# Mutating a nanobody against MliC

The target is MliC, the membrane-bound lysozyme inhibitor of c-type lysozyme from Fulvimonas soli.

Target sequence: MSAARRMPRGAALLAAVFAIAGCRHRASLEMTPSNFSECGGPNVVAHVKWRASDNPDDPISIYVSSVGQPPKLWYTGAHSGELDTGPWMSDGATLLLQDARGKVLARRTMTSTDCPPGAPVAGH

Starting nanobody, numbered sequentially along its chain: EVQLVESGGGLVQTGDSLRLSCAASGSTIGHAPAAWFRQAPGKQRELVARVGFMGSTDYADFAKVRFTISRDTAKQTVYLQMSSLRPEDTAVYYCAVVKRGRVYWGQGTQVTVSS

Folding the sequences together gives this model.
């Protein structure tokens, strides 16, 4: 009979901690702003920061998608970094961070609010 | 609320060119995804062309060579340039814009191509 039946609770706790750490994905995708008021216009430039934790030797891709459109490649390169978008980030634009195999590691969607009536009209 | 008004339709001859306009009012649309659809009598509405946030475009097979979608964000207007028109292009053309998870439609503009 193996000693496995008599394992101390400390060993089980170590195994649980080890299993939790081994199963977590640490990818991140940040977009600033993630929401905005359209009183300054319907579009913004967003600052995007990413970090992929799976296969750090493989390049990543960031796609832009929306309802009714196929995803379009925006960036491919380093497993971590930061970059500004063009001035086309608007309501519903969704960034998809993918690994080299096409697995979506993270996503972020831009949202906006309408400018209330009587607010100043955005200049150009 | 987004309001869309299509214009530029009419009666033309085979081989003519025509530019449709879709003017947005109410809320601004900026770089919001937009598309042109068409519906011929007795047919289902079908995609013609679409333009995305970054300006990328996609076309139905019948439109790839002869039609061009474009957008002027300063004028809040989406265009469909149609060339080498054929009788089969006869339809009501609709503009669509996606904003806040909703699809907004114009009332359409008629294009009729005589042989």
């Amino acid at each position: 009979m193996s000693a496995a039946r008599r394992m101390p609770r400390g060993a089980a706790l170590l195994a649980a901690v080890f299993a939790i750490a081994g199963c977590r994905h640490r990818a991140s995708l940040e977009m600033t702003p993630s929401n905005f008021s359209e009183c300054g216009g319907p579009n913004v430039v967003a600052h995007v920061k990413w970090r992929a934790s799976d296969n750090p030797d493989d390049p990543i891709s960031i796609y832009v998608s929306s309802v009714g459109q196929p995803p379009k490649l925006w960036y491919t390169g380093a497993h971590s970094g930061e970059l500004d978008t063009g001035p086309w980030m608007s309501d519903g634009a969704t960034l998809l961070l993918q690994d080299a195999r096409g697995k979506v590691l993270a996503r972020r969607t831009m949202t906006s609010t309408d400018c209330p009536p009587g607010a100043p009209v955005a200049g150009h | 609320e987004v309001q869309l008004v299509e214009s530029g339709g009419g009666l033309v001859q085979t081989g003519d060119s025509l530019r449709l306009s879709c003017a947005a009012s109410g809320s601004t649309i900026g770089h919001a995804p937009a598309a042109w659809f068409r519906q011929a009598p007795g047919k289902q509405r079908e995609l013609v062309a679409r333009v995305g946030f970054m300006g990328s475009t996609d076309y139905a097979d019948f439109a790839k060579v002869r039609f061009t979608i474009s957008r002027d964000t300063a004028k809040q207007t989406v265009y469909l340039q149609m060339s080498s028109l054929r009788p089969e292009d006869t339809a009501v053309y609709y503009c669509a814009v996606v904003k806040r998870g909703r699809v907004y439609w114009g009332q359409g503009t008629q294009v009729t191509v005589s042989s």

All structures and effects on binding described here are computed, and none has been tested experimentally.

## The flanks of CDR2 and CDR1

Is this binder improved by D58E? It appears not; predicted binding worsens. In the starting design, our first reference, D58 of CDR2 forms a salt bridge with the target's K72. Glutamate keeps the charge and reaches one carbon farther, yet the variant has no reliably modelled pose. The extra length may suit this arrangement poorly, and D58 stays.

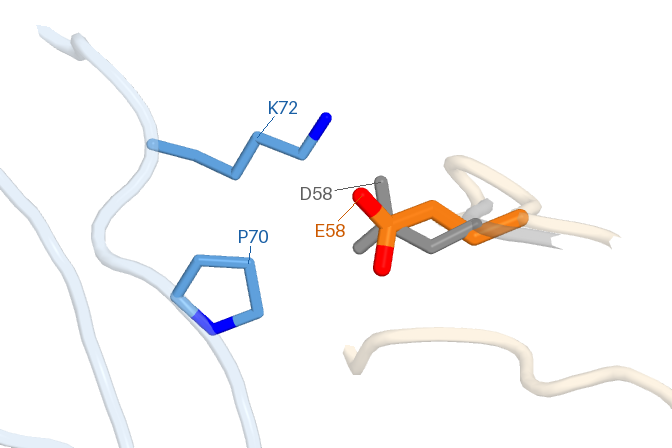
D58E beside the target's P70 and K72, with the old side chain gray, the new one orange and target residues blue. Dashes in these pictures mark polar contacts in a single prediction; some don't hold up in repeat predictions, and the text doesn't count them.

What is the verdict on S27V + D58E? Detrimental, by prediction. S27 in CDR1 hydrogen-bonds to the target's D114, which a valine side chain cannot do. Again the complex cannot be modelled with confidence. Since D58E alone was already unfavorable, this trial says little about valine, and neither mutation is kept.

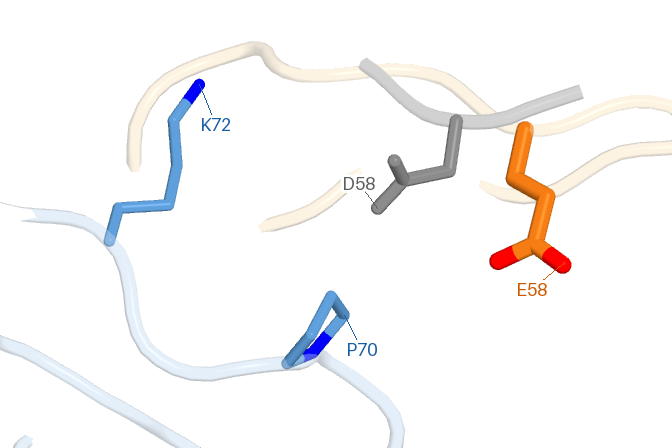
The D58E mutation of this pair, with the target's P70 and K72.

Would you expect S56D to improve, impair or maintain binding? It likely improves it, and by a large margin. Both serine and aspartate at this CDR2 position lie against the target's K72, while a backbone hydrogen bond from the binder's V51 to the target's Q69 disappears. No new salt bridge shows in this model, but placing a negative charge beside the lysine is a plausible source of the gain. The S56D design becomes the reference.

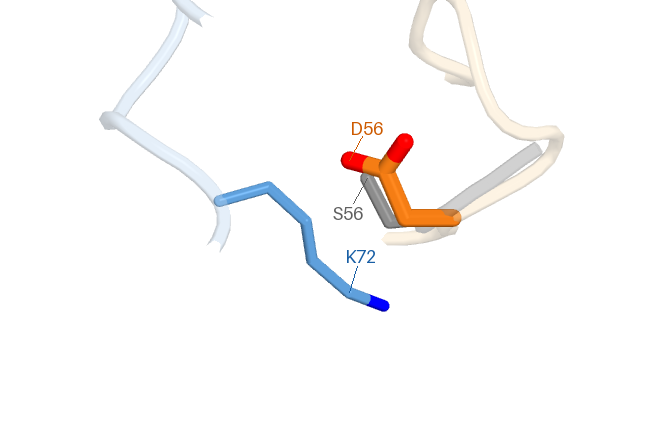
S56D next to the target's K72.

## The hydrophobic patch and its surroundings

Does F53K make a better binder? It appears not; predicted binding falls sharply. F53 in CDR2 rests on the target's V64, S66, G92 and A93, a largely nonpolar surface. With lysine there, no dependable pose emerges. The likely problem is the cost of taking a charged group out of water and setting it on this patch. The mutation is dropped.

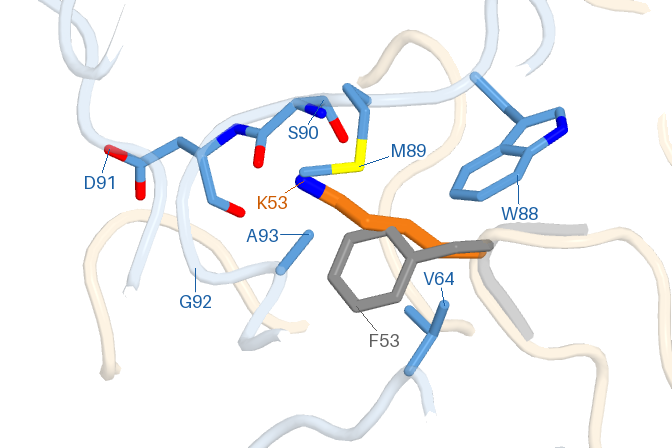
F53K, laid onto the earlier design's pose, with target residues including V64, W88, G92 and A93.

How does K99R fare? It is predicted to be neutral. K99 in CDR3 makes salt bridges with the target's E38 and D114, and arginine keeps only the one to E38. Nearby contacts shift both ways: the binder's F53 gains the target's Q69 and W88 but leaves A93, and the binder's S27 loses its hydrogen bond to D114. Either positive side chain seems to serve here, and the reference keeps K99.

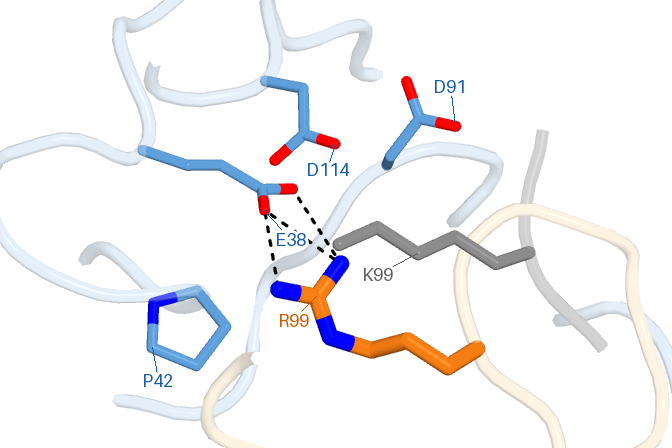
K99R among the target's E38, P42, D91 and D114.

Is D58N likely to improve, impair or maintain binding? It likely impairs it. In the current reference, D58 only grazes the target's P70, and asparagine does the same. These contacts do not explain the decline, although removing a negative charge in the neighborhood of the target's K72 could contribute. Aspartate is retained.

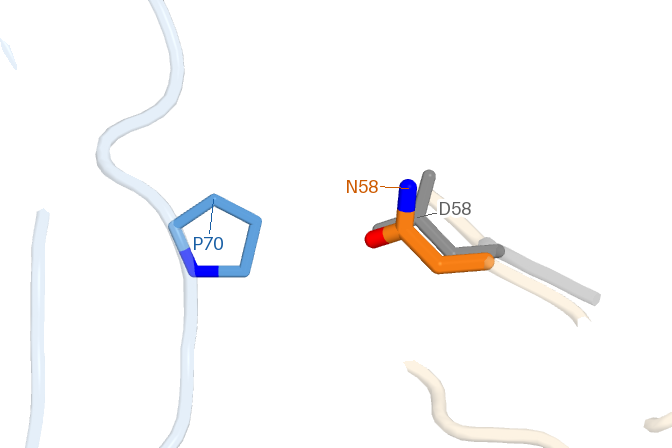
D58N near the target's P70.

Is the binder improved by T28K + M54H? It appears not; the predicted loss is large. T28 in CDR1 hydrogen-bonds to the target's E38 and leans on P42, while M54 in CDR2 nestles among the target's V64, K72, W74 and W88. The double mutant cannot be placed on the target with confidence. A polar histidine ring could fit badly between the tryptophans, but lysine might also be responsible. Both mutations are discarded.

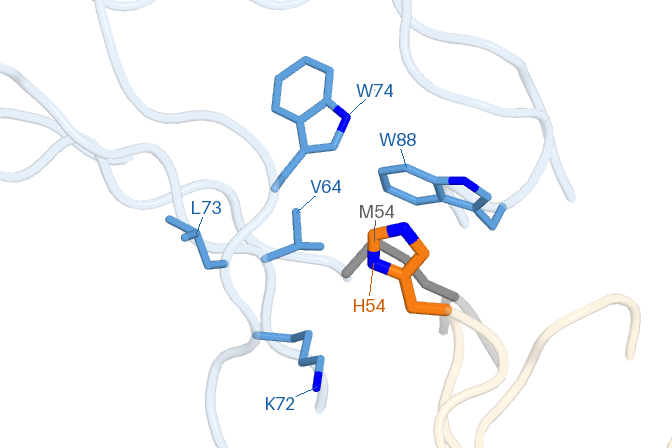
The M54H mutation of this pair, with the target's V64, K72, L73, W74 and W88.

What is the verdict on D58E now that D56 is in place? Detrimental, according to the prediction. Either acid merely brushes the target's P70. Elsewhere, the binder's F53 gains contact with the target's W88, and its S27 loses the hydrogen bond to the target's D114. That lost bond is a doubtful explanation, since it also vanished with the neutral K99R. The reference is unchanged.

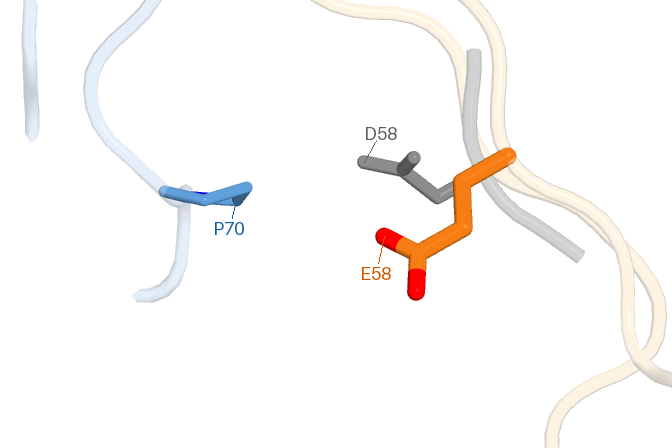
D58E near the target's P70.

Should F53M improve, impair or maintain binding? It likely improves it. Methionine keeps the contacts with the target's V64 and A93, gives up S66 and G92, and reaches W88. A flexible nonpolar chain may follow this surface better than a rigid ring does.

The rest of the interface adjusts too. The binder's V98 now touches the target's V67, and its R100 trades a salt bridge with the target's D114 for packing and loses a backbone hydrogen bond to D91. The binder's S27 also lets go of D114. F53M is carried into the new reference.

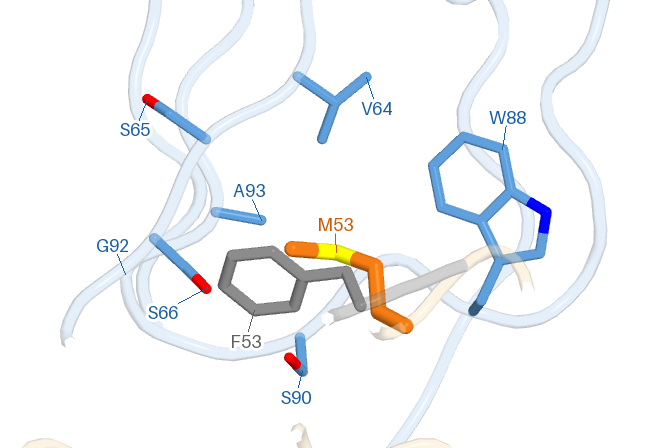
F53M with target residues including V64, S66, W88, G92 and A93.

## Around the target's P42, K72 and Q69

Does G30L improve this binder? It appears not; predicted binding stays about the same. G30 in CDR1 has only glancing contact with the target's P42 and N43, whereas leucine settles against P42. The added packing may be too peripheral to matter, or may be offset by losing glycine's backbone freedom. G30 stays.

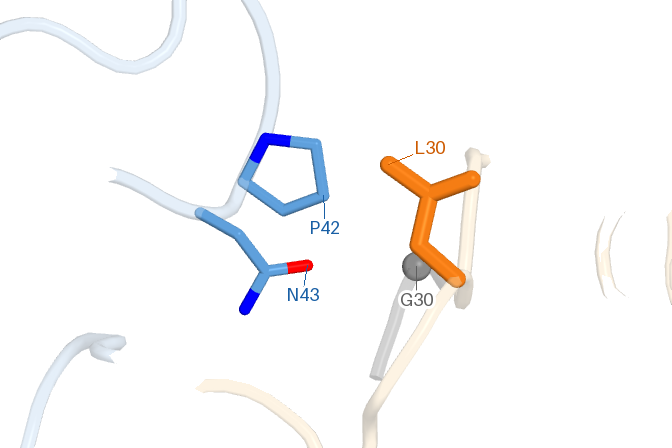
G30L beside the target's P42 and N43.

How does D56G fare? It is predicted to be strongly detrimental. D56 lies against the target's K72, and glycine makes no lasting contact with the target. The mutation removes both the packing and the negative charge, and may also loosen CDR2. It is not adopted.

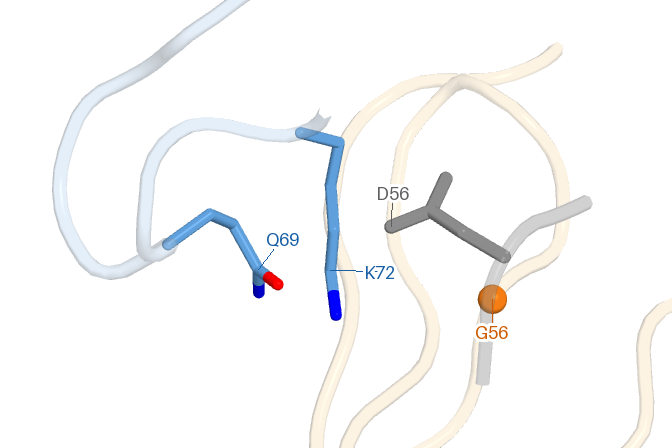
D56G with the target's Q69 and K72.

Would you estimate that D56Y improves, impairs or maintains binding? It likely impairs it, though less severely than glycine. Tyrosine still lies along the target's K72 and even adds a hydrogen bond to the backbone of L73. Serine, glycine and tyrosine all fall short of aspartate, which suggests that charge matters more here than added contact. D56 remains.

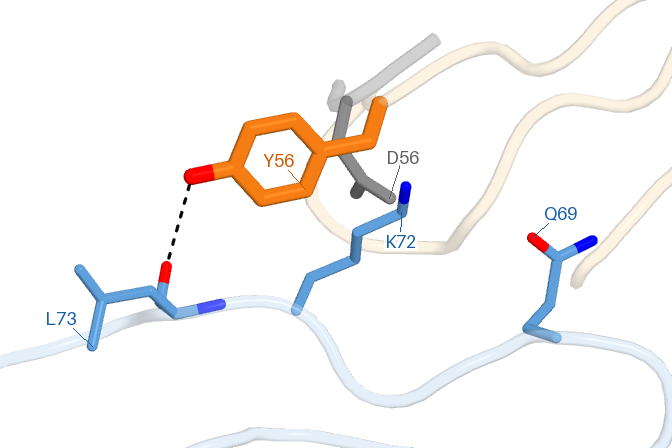
D56Y with the target's Q69, K72 and L73.

Is the binder improved by R50H? It appears so; predicted binding strengthens. Both arginine and histidine at this CDR2 position hydrogen-bond to the backbone of the target's G68, so the contacts do not account for the gain. Perhaps the compact, mostly uncharged histidine supplies that bond with less positive charge near the target's K72. R50H joins S56D and F53M in the reference.

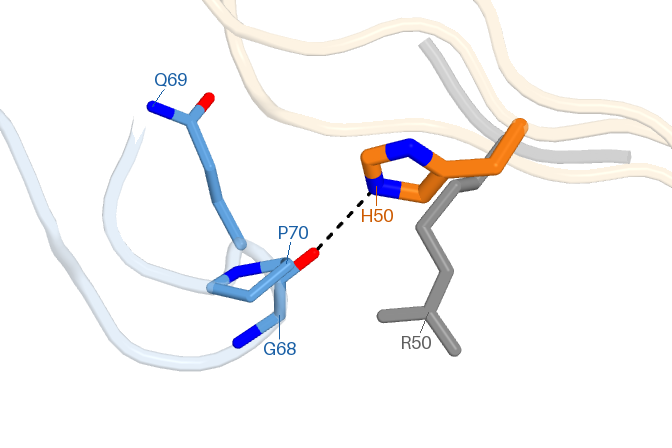
R50H beside the target's G68, Q69 and P70.

What is the verdict on M53F, which restores the original residue? Strongly detrimental, by prediction. M53 now touches the target's V64, Q69 and A93 and makes a backbone hydrogen bond to Q69. Phenylalanine keeps that bond and the contacts with V64 and Q69, and exchanges A93 for S66 and W88. Meanwhile, the binder's P33 loses its packing on the target's G68 and Q69. The ring may disturb how the neighboring loop sits, so methionine is kept, having been favored in both directions.

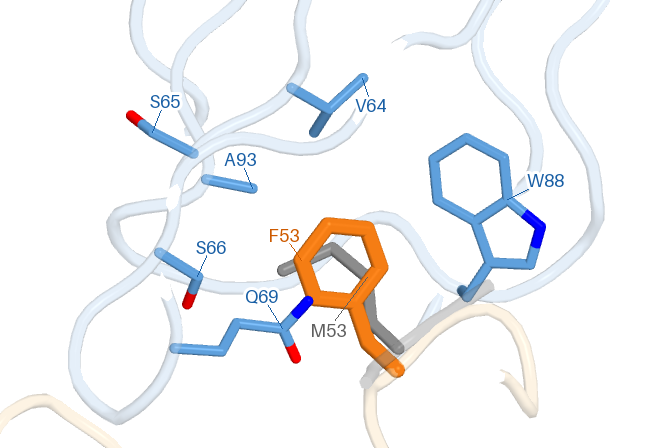
M53F with target residues including V64, S66, Q69, W88 and A93.

In this background, does D58E improve, impair or maintain binding? It likely maintains it. D58 once again forms a salt bridge with the target's K72, while glutamate hardly reaches that lysine. The bridge thus seems dispensable in this design, perhaps because the binder's D56 is close by. The cost of a mutation can depend on its background, but glutamate still offers no gain, and D58 stays.

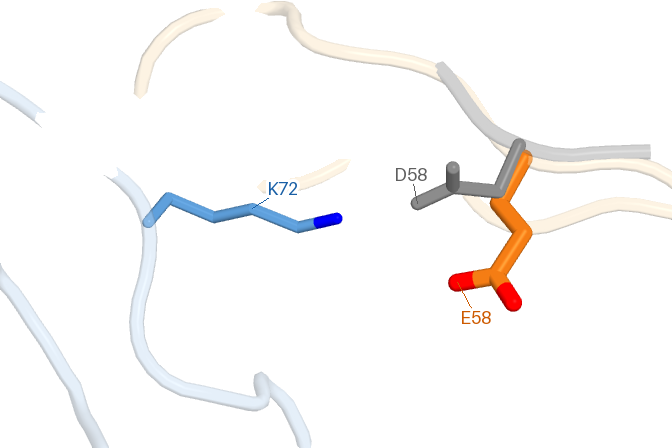
D58E next to the target's K72.

Does H31N make a better binder? It appears not; predicted binding weakens. H31 in CDR1 rests on the target's N43 and W88 and makes a backbone hydrogen bond to N43. Asparagine preserves that bond and the W88 contact, and adds a hydrogen bond to the backbone of the target's P87, but no longer packs against N43. The broader histidine ring probably fills this space better, and it is retained.

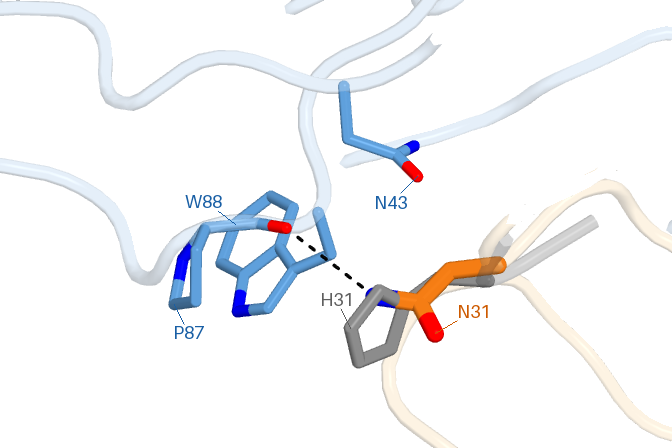
H31N among the target's N43, P87 and W88.

## CDR3, the acidic patch and neighboring loops

How does T28G + R100S fare? It is predicted to be very detrimental. The binder's T28 leans on the target's P42. R100 in CDR3 forms salt bridges with the target's E38 and D91, packs against D91 and D114, and hydrogen-bonds to S112. Serine has neither the reach nor the charge to replace it, and the variant has no trustworthy pose. Losing arginine is a plausible cause, though glycine may share the blame. Neither mutation is kept.

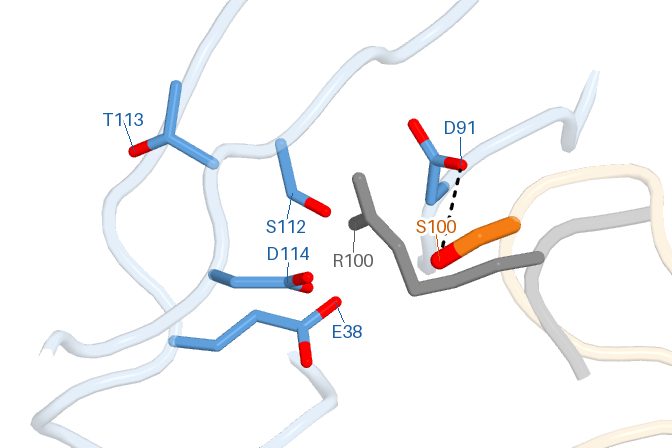
The R100S mutation of this pair, with the target's E38, D91, S112, T113 and D114.

Is D56L + R100N likely to improve, impair or maintain binding? It likely impairs it severely. Leucine removes the acid beside the target's K72, and asparagine removes the positive charge that pairs with the target's E38 and D91. The resulting complex is too uncertain to show new contacts. Other replacements of D56 were harmful on their own, so this trial cannot isolate the role of R100. The reference stands.

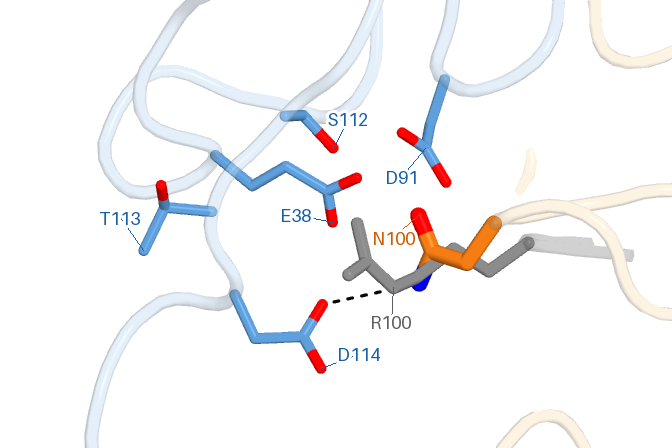
The R100N mutation of this pair, with the target's E38, D91, S112, T113 and D114.

Is this binder improved by T28L + K99R? It appears so; predicted binding increases. Leucine packs against the target's P42 as threonine did, and arginine maintains lysine's salt bridge with the target's E38. Elsewhere, the binder's D56 gains a salt bridge with the target's K72.

A larger nonpolar side chain could suit the proline ring. However, T28L was never tried alone, and K99R was neutral only in an earlier background, so the gain belongs to the pair. Both mutations are carried forward.

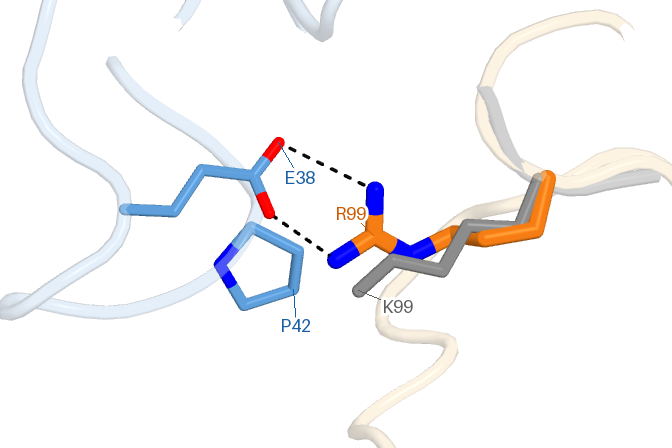
The K99R mutation of this pair, with the target's E38 and P42.

## What MliC wants from a binder

The best design overall carries T28L + R50H + F53M + S56D + K99R. It is predicted to bind far better than the starting nanobody, with a confidently modelled interface.

Final sequence: EVQLVESGGGLVQTGDSLRLSCAASGSLIGHAPAAWFRQAPGKQRELVAHVGMMGDTDYADFAKVRFTISRDTAKQTVYLQMSSLRPEDTAVYYCAVVRRGRVYWGQGTQVTVSS

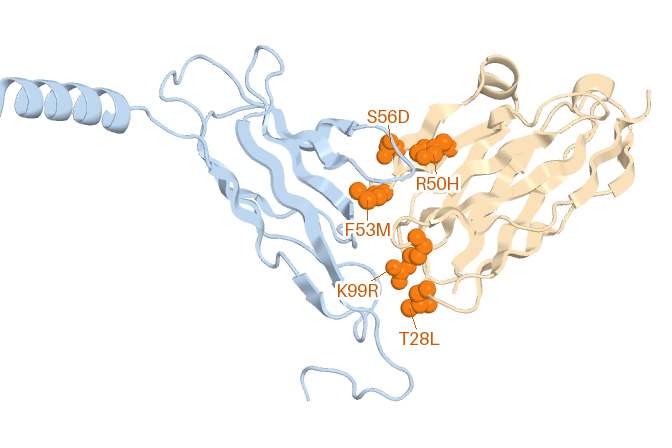
The whole final complex, with the target pale blue, the binder pale orange and the side chains that differ from the start as orange spheres.

The predictions favor flexible, nonpolar side chains on the target's patch around V64, W74, W88 and A93. Methionine at binder position 53 outperforms both phenylalanine and lysine. The binder's M54 lies against the target's K72 and the tryptophans, although its only replacement came in a double mutant.

They also favor complementary charges on either side of that patch. Aspartate at binder position 56, beside the target's K72, gives the largest predicted gain, and aspartate at 58 is never bettered. CDR3 supplies positive charge to the target's E38 and D91: lysine or arginine works at position 99, and R100 looks worth preserving, though it was only changed alongside other mutations.

At the target's loops, the models prefer histidine at binder position 50 against G68 and Q69, and histidine at 31 against N43 and W88. Leucine at 28, on the target's P42, is favored in combination with R99. The binder's P33 and V98 complete the packing along the target's V67 to Q69.

The predictions argue against lysine or phenylalanine at binder position 53, uncharged residues at 56 or 58, and short, neutral replacements for R100. They also discourage trading a well-matched charge or shape for an extra hydrogen bond, as D56Y and H31N do.